# An antibody Fv against a staphylococcal YolD-like protein

The binder covered the end of a helix and the neighbouring strands and loops of a YolD-like family protein from Staphylococcus, a surface mixing tyrosines, glutamines and charged side chains.

Target sequence: MQHYPNNSKRFNQYIIDQNKITRPVLSDDQLAELNIRLHEALQYAQPVEVKFYNNGFVDSVRLTIYRIDAINYEIDGYVYNQQQRQKISIFDILDIVLLP

Starting Fv: VH: QVQLVQSGAEVKKPGASVKVSCKASGYTFTNSAMHWVRQAPGQGLEWIGEFYPPQDFTNYNEKFKSKATMTVDTSTNTAYMELSSLRSEDTAVYYCASFRWTVGYTLNSYWGQGTLVTVSS VL: DIQMTQSPSSLSASVGDRVTITCSASSSVSYVYWYQQKPGKAPKLLIYDVSTLQSGVPSRFSGSGSGTDYTFTISSLQPEDIATYYCQQDDDTPLTFGQGTKVEIK

The two are predicted to dock like this:
């Protein structure tokens, strides 16, 4: 009887799904602060660490912003140690830390 | 205000290498990526890649990964693109360009004058 | 990769004519730019963000579209508008251009 060997990826996905969180809710003051930091980071090409909600988990990435996309409500950035730009939905952003 | 000034035309034989320069002025070199674009005679525009200096971020069009090497010298605000193992089909005008989105949601676009690289036997 | 297919490849029109060039993307895009290139010169950005005119660009130039289908229009063709026009997407890398449309005066 083989519930797990042929379905290890399904079992791992089930365990991952049980550990997911819901999207954290930010206060109006937190959203206003994120907006200020986003625009400051773009204006001065300031590197940032972005914490964001990603499919049930909180992930983090270090980047410099290329564009704040007012059409699709996302940022696009040059990511450390990647060879492709990365897009992050503004609605998923939880925190932005300005880096030196 | 912003100027991108490229090095002069080059004539090379097949198998040689060439290094094209693009000197930026009126522009904070670390605030946006430098792009390279080529145009073969009578043909359209092809994007070669982009380089963002602070992170040594490079993003090459797969077509050009084995042909082009992009570098920068931040002390002179100069971008470089080296083309290796030149063939006649590499004959083209090569442009540098800078694109910068502002906080006002406008796009600043600046282009160098182009560098003709001719590869002939 | 997002391919941009531009039509027509060339056209000939009279001064004062309305000129229309189309550009189709292989998948949905939001950042479509239009360039003018005169012989021996670098491309010049006319329109970015689909429909926004670059500073100093005459109002006879316009852009429109959404999704995959985009249009560039010269409302009244002038002699100085003889050039090749390119669309370009900036949604994803590699950045890609249309094949170009050569515009001539009859």
């Amino acid at each position: 009887m083989q519930h797990y060997p042929n379905n290890s990826k399904r079992f791992n996905q089930y365990i991952i799904d049980q550990n997911k969180i819901t999207r954290p809710v930010l206060s109006d003051d937190q959203l206003a602060e994120l907006n200020i930091r986003l625009h400051e980071a773009l204006q001065y090409a300031q590197p940032v660490e972005v914490k964001f909600y990603n499919n049930g988990f909180v992930d983090s990435v270090r980047l410099t912003i290329y564009r704040i996309d007012a059409i699709n409500y996302e940022i696009d950035g040059y990511v450390y140690n990647q060879q492709q730009r990365q897009k992050i939905s503004i609605f998923d952003i939880l925190d932005i830390v300005l880096l030196p | 205000q912003v100027q991108l000034v490229q090095s002069g035309a080059e004539v090379k034989k097949p198998g040689a290498s060439v290094k094209v320069s693009c000197k930026a002025s009126g522009y904070t070199f670390t605030n946006s990526a430098m792009h390279w674009v080529r145009q073969a005679p009578g043909q359209g525009l092809e994007w070669i890649g982009e380089f963002y200096p602070p992170q040594d971020f490079t993003n090459y069009n797969e077509k050009f990964k084995s042909k082009a090497t992009m570098t920068v010298d931040t002390s002179t605000n100069t971008a470089y693109m080296e083309l290796s193992s030149l063939r006649s089909e590499d004959t083209a005008v090569y442009y540098c360009a800078s694109f910068r989105w502002t906080v006002g949601y406008t796009l600043n676009s600046y282009w160098g004058q182009g560098t003709l690289v001719t590869v002939s036997s | 990769d997002i391919q941009m297919t531009q039509s027509p490849s060339s056209l000939s029109a009279s001064v004062g004519d309305r000129v229309t060039i189309t550009c189709s993307a292989s998948s949905s895009v939001s950042y479509v730019y239009w360039y003018q290139q005169k012989p021996g010169k670098a491309p010049k950005l006319l329109i970015y963000d689909v429909s926004t005119l670059q500073s100093g660009v005459p109002s006879r130039f316009s852009g429109s579209g959404s999704g995959t289908d985009y249009t560039f229009t010269i409302s009244s063709l002038q002699p100085e508008d003889i050039a090749t026009y390119y669309c370009q997407q900036d949604d994803d890398t590699p950045l890609t251009f249309g094949q170009g449309t050569k515009v001539e005066i009859k």

Binder residues are marked HC (heavy chain) or LC (light chain), and unmarked residues belong to the target. Numbering is sequential along each chain. All structures and binding changes were computed predictions, not measurements. Each step mutated the baseline, the best design so far.

## The charged strands and their flanks

The first step combined HC Val103Ala, LC Tyr31Ser and LC Asp92Trp. The valine had rested on the helix, the tyrosine on Arg67, Asp69 and Ile71, and the aspartate had paired with Lys87. With these mutations, predicted affinity fell sharply. No reliable pose emerged, leaving the cause unresolved, and the starting design remained the baseline.

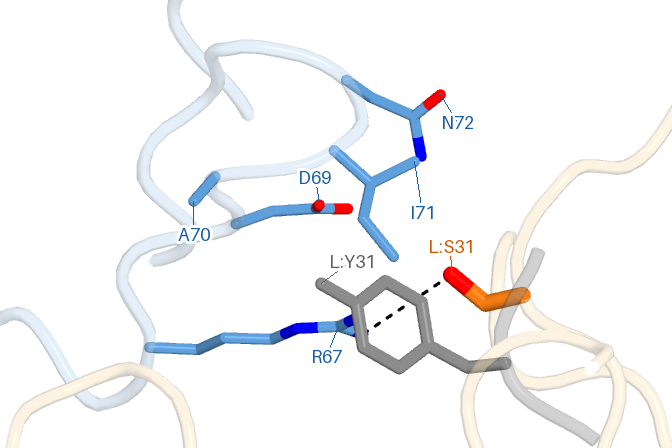
LC Tyr31Ser near Arg67, Asp69 and Ile71, with the old side chain gray, the new one orange and target residues blue. Each close-up shows one of several predicted models, with close polar atoms joined by dashes; the discussion ignores those that don't recur across predictions.

Next, HC Glu50Leu replaced a salt-bridge partner of Arg85, and LC Asp49Glu lengthened a residue that grazed Ile71. Carrying both, the binder was predicted to attach far less firmly. Its placement was uncertain, but leucine could not have offset the charge of Arg85, a plausible cost.

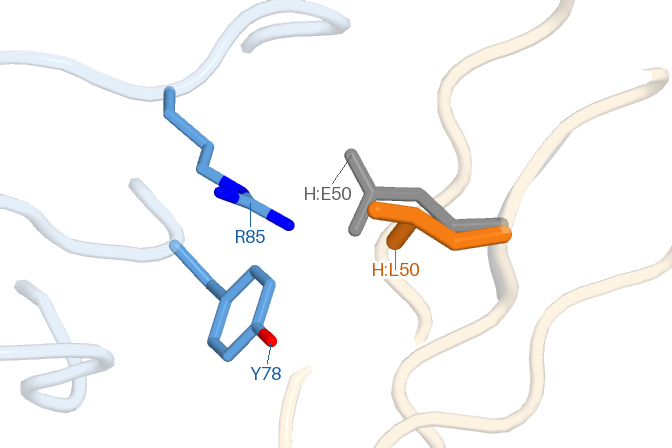
HC Glu50Leu beside Tyr78 and Arg85, laid onto the earlier pose.

HC His35Arg and HC Thr102Ser altered marginal contacts with Arg85 and Leu42, respectively, while LC Asp92Asn neutralized the partner of Lys87. The predicted outcome was a loss of affinity. The new arginine sat near Arg85 and the Lys87 bridge vanished, suggesting both added repulsion and lost attraction.

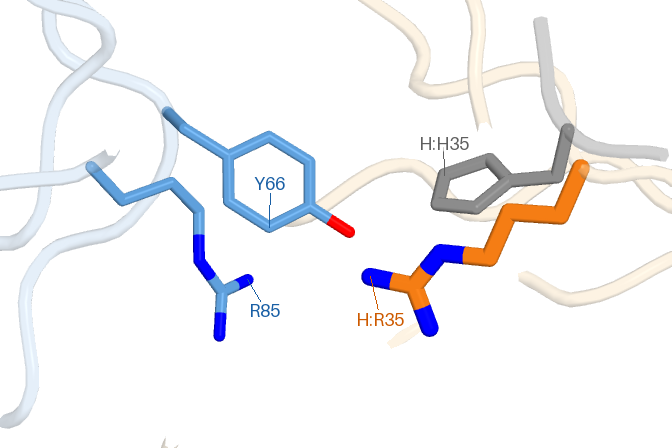
HC His35Arg with Tyr66 and Arg85.

## The CDR3 loops around Tyr66 and His39

HC Trp101Ile and HC Tyr105Ile removed two rings. The tryptophan had lain against Tyr66 and Arg67, while the tyrosine had covered Ile68 and Ala70 and hydrogen-bonded to His39. The pair was computed to destabilize binding. Neither isoleucine held a lasting contact, probably for want of reach and hydrogen-bonding groups.

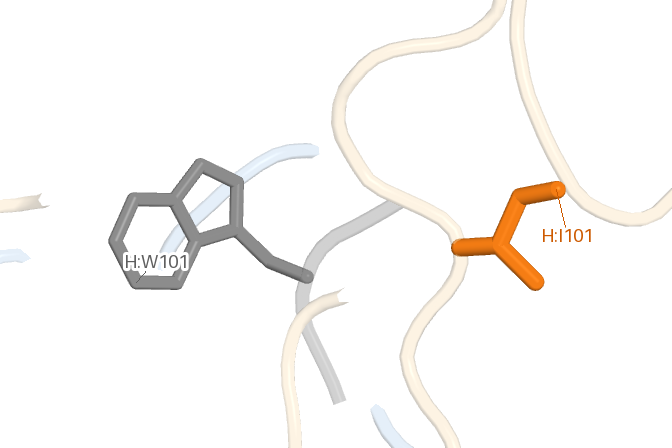
HC Trp101Ile, with the old binder laid onto the new pose.

HC Thr58Val, at a residue skimming Gln83, came with LC Asp90Ile and LC Thr93Val. The aspartate had bridged Arg67 and Arg85, and the LC threonine had hydrogen-bonded to Gln84. Modelled binding trailed that of the baseline. Those LC interactions disappeared, apparently outweighing a new bond from the HC Val58 backbone to Gln83.

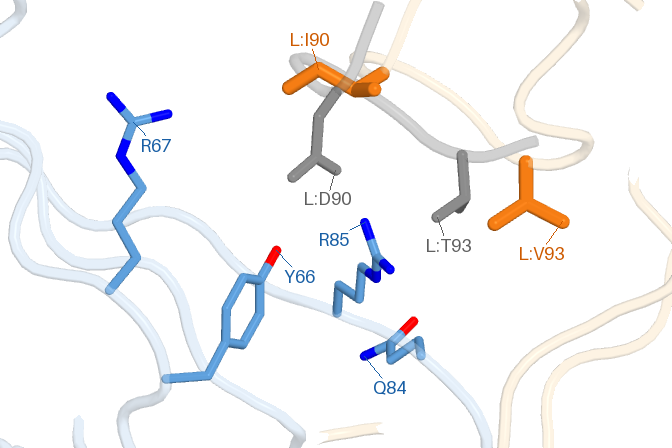
LC Asp90Ile and LC Thr93Val with Tyr66, Arg67, Gln84 and Arg85.

HC Tyr105Glu replaced the ring spanning His39, Ile68 and Ala70, and LC Ser30Thr altered a contact with Ile71 and Asn72. When the binder carried both, its expected affinity fell. Glutamate retained only Ala70 and threonine merely brushed Asn72, so lost packing and hydrogen bonds were the likely cause.

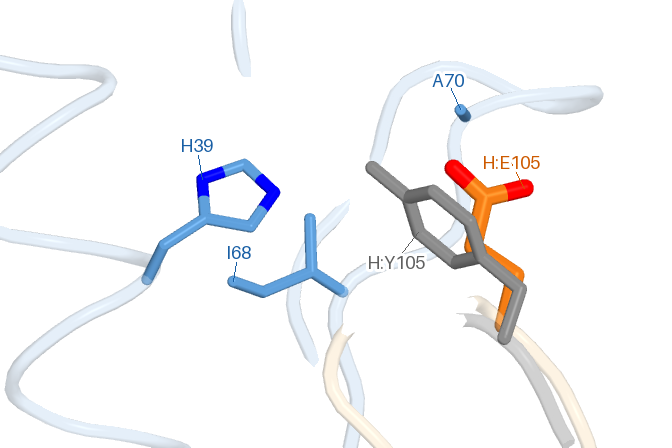
HC Tyr105Glu with His39, Ile68 and Ala70.

## The faces of Tyr78 and Arg67

HC Tyr52Val shortened a residue lying on Thr64 and Tyr78, while LC Asp90Ser removed the charge between Arg67 and Arg85. This variant was predicted to attach much less firmly. It had no dependable pose, though neither smaller side chain seemed able to fill its predecessor's role.

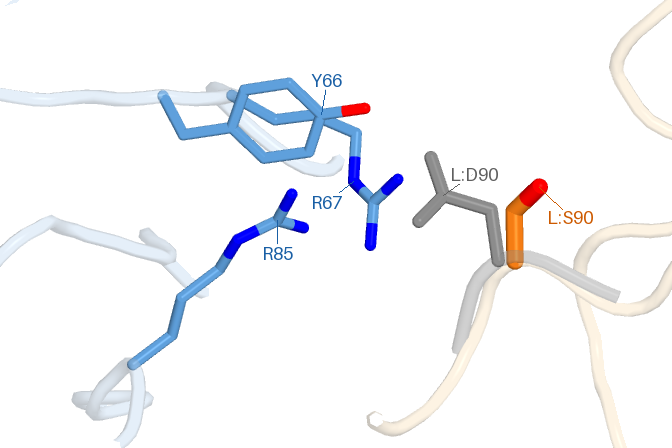
LC Asp90Ser with Tyr66, Arg67 and Arg85, laid onto the earlier pose.

HC Tyr52Thr and HC Phe57Leu replaced two rings touching Tyr78, and LC Ser30Met replaced the hydrogen-bond partner of Asn72. The prediction was a large loss of affinity. The complex could not be placed reliably; thinner aromatic cover around Tyr78 was one possible reason.

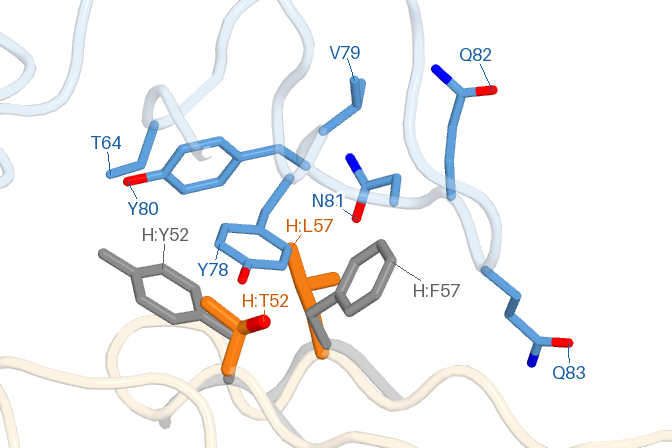
HC Phe57Leu and HC Tyr52Thr near Thr64, Tyr78 and Gln83, laid onto the earlier pose.

HC Trp101Phe and LC Tyr31Gly changed two neighbours of Arg67, which had also hydrogen-bonded to Tyr66 and Asp69, respectively. The computed verdict was strongly destabilizing. Phenylalanine still lay against Tyr66 and Arg67 but lacked the hydrogen bond, and glycine made no stable contact. The missing LC side chain may have mattered more, although it was not tested alone.

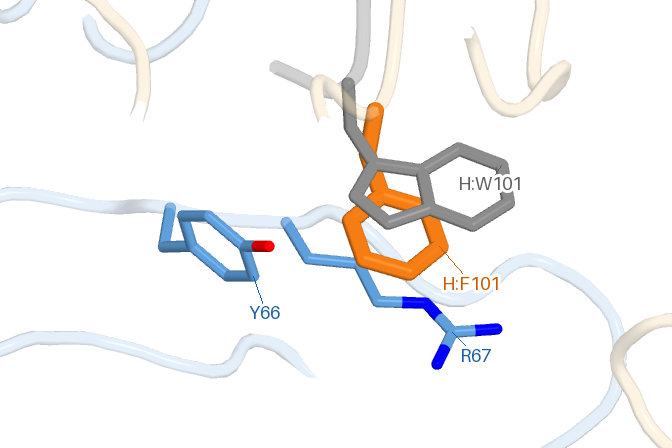
HC Trp101Phe with Tyr66 and Arg67.

HC Tyr52Phe, HC Gln55Phe and HC Phe57Tyr all changed residues touching Tyr78. The glutamine had also hydrogen-bonded to Thr64 and the Tyr78 backbone. Predicted binding lagged far behind the baseline's. No trustworthy pose showed why, but phenylalanine could not have reproduced the glutamine's polar bonds.

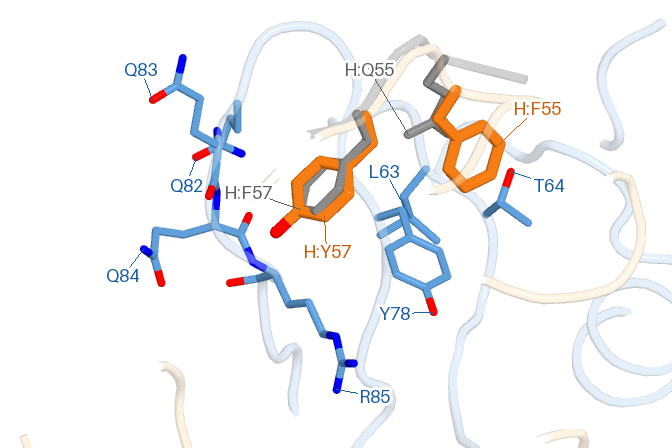
HC Phe57Tyr and HC Gln55Phe near Thr64, Tyr78 and Gln83, laid onto the earlier pose.

## The glutamine-rich loop and the helix

HC Thr30Phe, HC Phe57Leu and HC Arg100Gly followed. The threonine had grazed Ala45, the phenylalanine had covered Tyr78 and Gln82 through Arg85, and the arginine had bonded to the Gln43 backbone. Predicted affinity held about steady, and the baseline was kept. Leucine retained only Tyr78, the new phenylalanine stayed peripheral, and HC Glu50 traded its Arg85 bridge for contacts with Tyr78, which perhaps compensated.

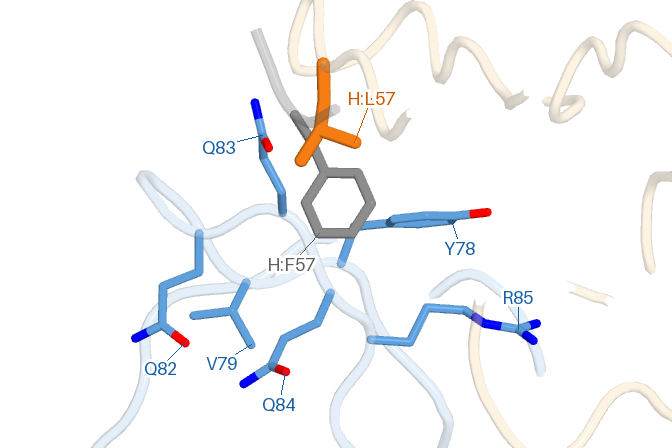
HC Phe57Leu with Tyr78 and Gln82 through Arg85.

HC Glu50Met removed a charge paired with Arg85, HC Tyr105Leu removed the ring reaching His39, and LC Asp91Ser altered a residue whose backbone bonded to Lys87. So changed, the binder was expected to attach far less firmly. Its pose was unresolved, but the result echoed earlier losses involving both HC positions.

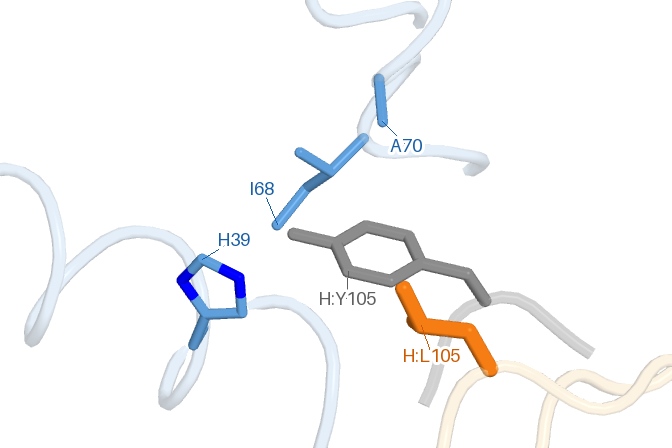
HC Tyr105Leu with His39, Ile68 and Ala70, laid onto the earlier pose.

HC Phe57Arg, HC Tyr105Ser and LC Tyr33Gly removed rings that had, respectively, covered the glutamine-rich loop, reached His39, and brushed Tyr66 and Arg67. The predicted outcome was a steep loss of affinity. No convincing pose remained; lost packing and a positive charge near Arg85 were both possible causes.

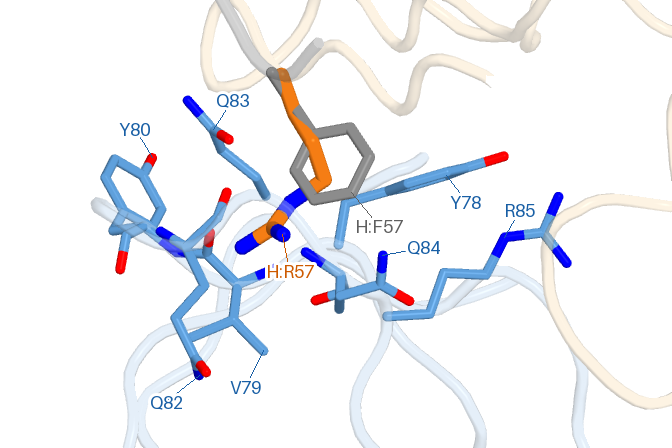
HC Phe57Arg near Tyr78, Gln83 and Arg85, laid onto the earlier pose.

## The surface around Asp69 and Lys87

HC Val103Gly, LC Tyr31Arg and LC Asp92Phe revisited the valine on the helix, the tyrosine bonded to Asp69 and the aspartate paired with Lys87. The computed verdict was roughly neutral, so the baseline stood. The arginine formed salt bridges with Asp69, Glu74 and Asp76, despite lying near Arg67 and Lys87. These gains may have balanced the loss of helix packing and the Lys87 bridge.

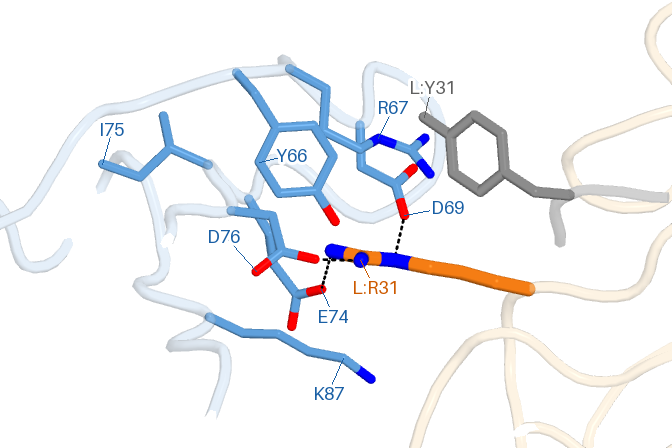
LC Tyr31Arg with Arg67, Asp69, Glu74, Asp76 and Lys87.

LC Tyr31Arg then came with HC Phe57Tyr and LC Asp92Glu, altering contacts with Asp69, Tyr78 and Lys87, respectively. Predicted binding surpassed that of the baseline, and all three mutations were carried forward. The arginine again engaged the acidic cluster, the new tyrosine lay on Tyr78, Gln83 and Gln84, and the glutamate found no steady partner. LC Asp49 also paired with Arg67. Better charge matching, this time with HC Val103 intact, was a plausible explanation, though no mutation was isolated.

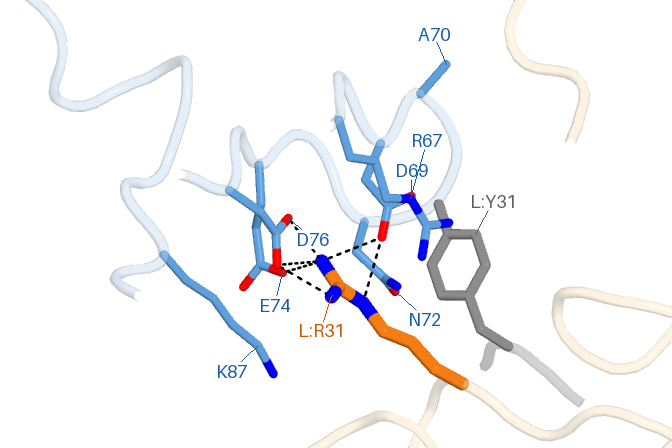
LC Tyr31Arg among Asp69, Asn72, Glu74, Asp76 and Lys87.

## The end of the helix

HC Asn31Arg and HC Gly104Asp were made on this new baseline, where the asparagine only skimmed Leu42, Ala45 and Tyr66 and the glycine had no stable contact. With both, predicted affinity rose, and the variant became the baseline. The arginine hydrogen-bonded to the Gln43 backbone and lay against Tyr44, while the aspartate held no steady target contact. Arginine's reach and charge probably suited the exposed carbonyls typical of a helix end, although an indirect contribution from the aspartate remained possible.

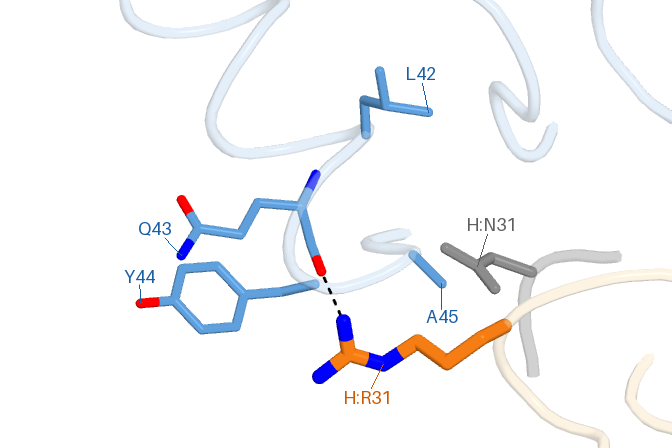
HC Asn31Arg with Leu42, Gln43, Tyr44 and Ala45.

## The whole interface

The best design carried HC Asn31Arg, HC Phe57Tyr, HC Gly104Asp, LC Tyr31Arg and LC Asp92Glu. Its interface was modelled with confidence, and its predicted binding far exceeded the starting design's.

Final Fv: VH: QVQLVQSGAEVKKPGASVKVSCKASGYTFTRSAMHWVRQAPGQGLEWIGEFYPPQDYTNYNEKFKSKATMTVDTSTNTAYMELSSLRSEDTAVYYCASFRWTVDYTLNSYWGQGTLVTVSS VL: DIQMTQSPSSLSASVGDRVTITCSASSSVSRVYWYQQKPGKAPKLLIYDVSTLQSGVPSRFSGSGSGTDYTFTISSLQPEDIATYYCQQDDETPLTFGQGTKVEIK

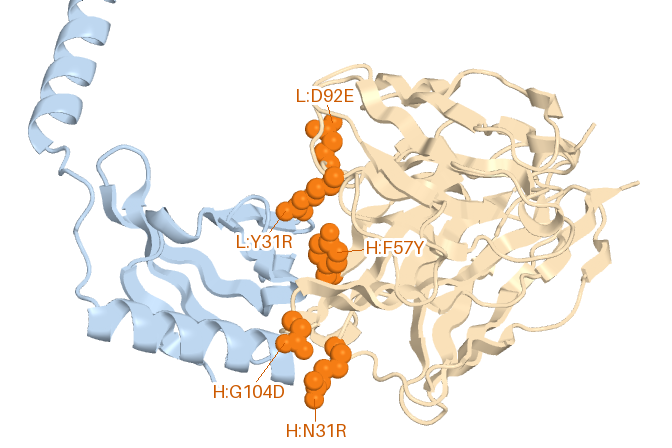
The final complex, with the target pale blue, the binder pale orange and side chains differing from the start as orange spheres.

The predictions favored matched charges: arginine at LC 31 facing Asp69, Glu74 and Asp76, acids at HC 50 and LC 90 facing Arg85, and LC Asp49 facing Arg67. Around Tyr78 they favored HC Tyr52, a hydrogen-bonding HC Gln55 and a ring at HC 57, where leucine was tolerated in one combination. HC Trp101 covered Arg67, while HC Arg31, HC Val103 and HC Tyr105 held the helix.

Because mutations always came in groups, the warnings were also inferences. The predictions disfavored replacing HC Tyr52, HC Trp101 or HC Tyr105, neutralizing HC Glu50 or LC Asp90, shrinking LC 31 to serine or glycine, and placing another arginine beside Arg85.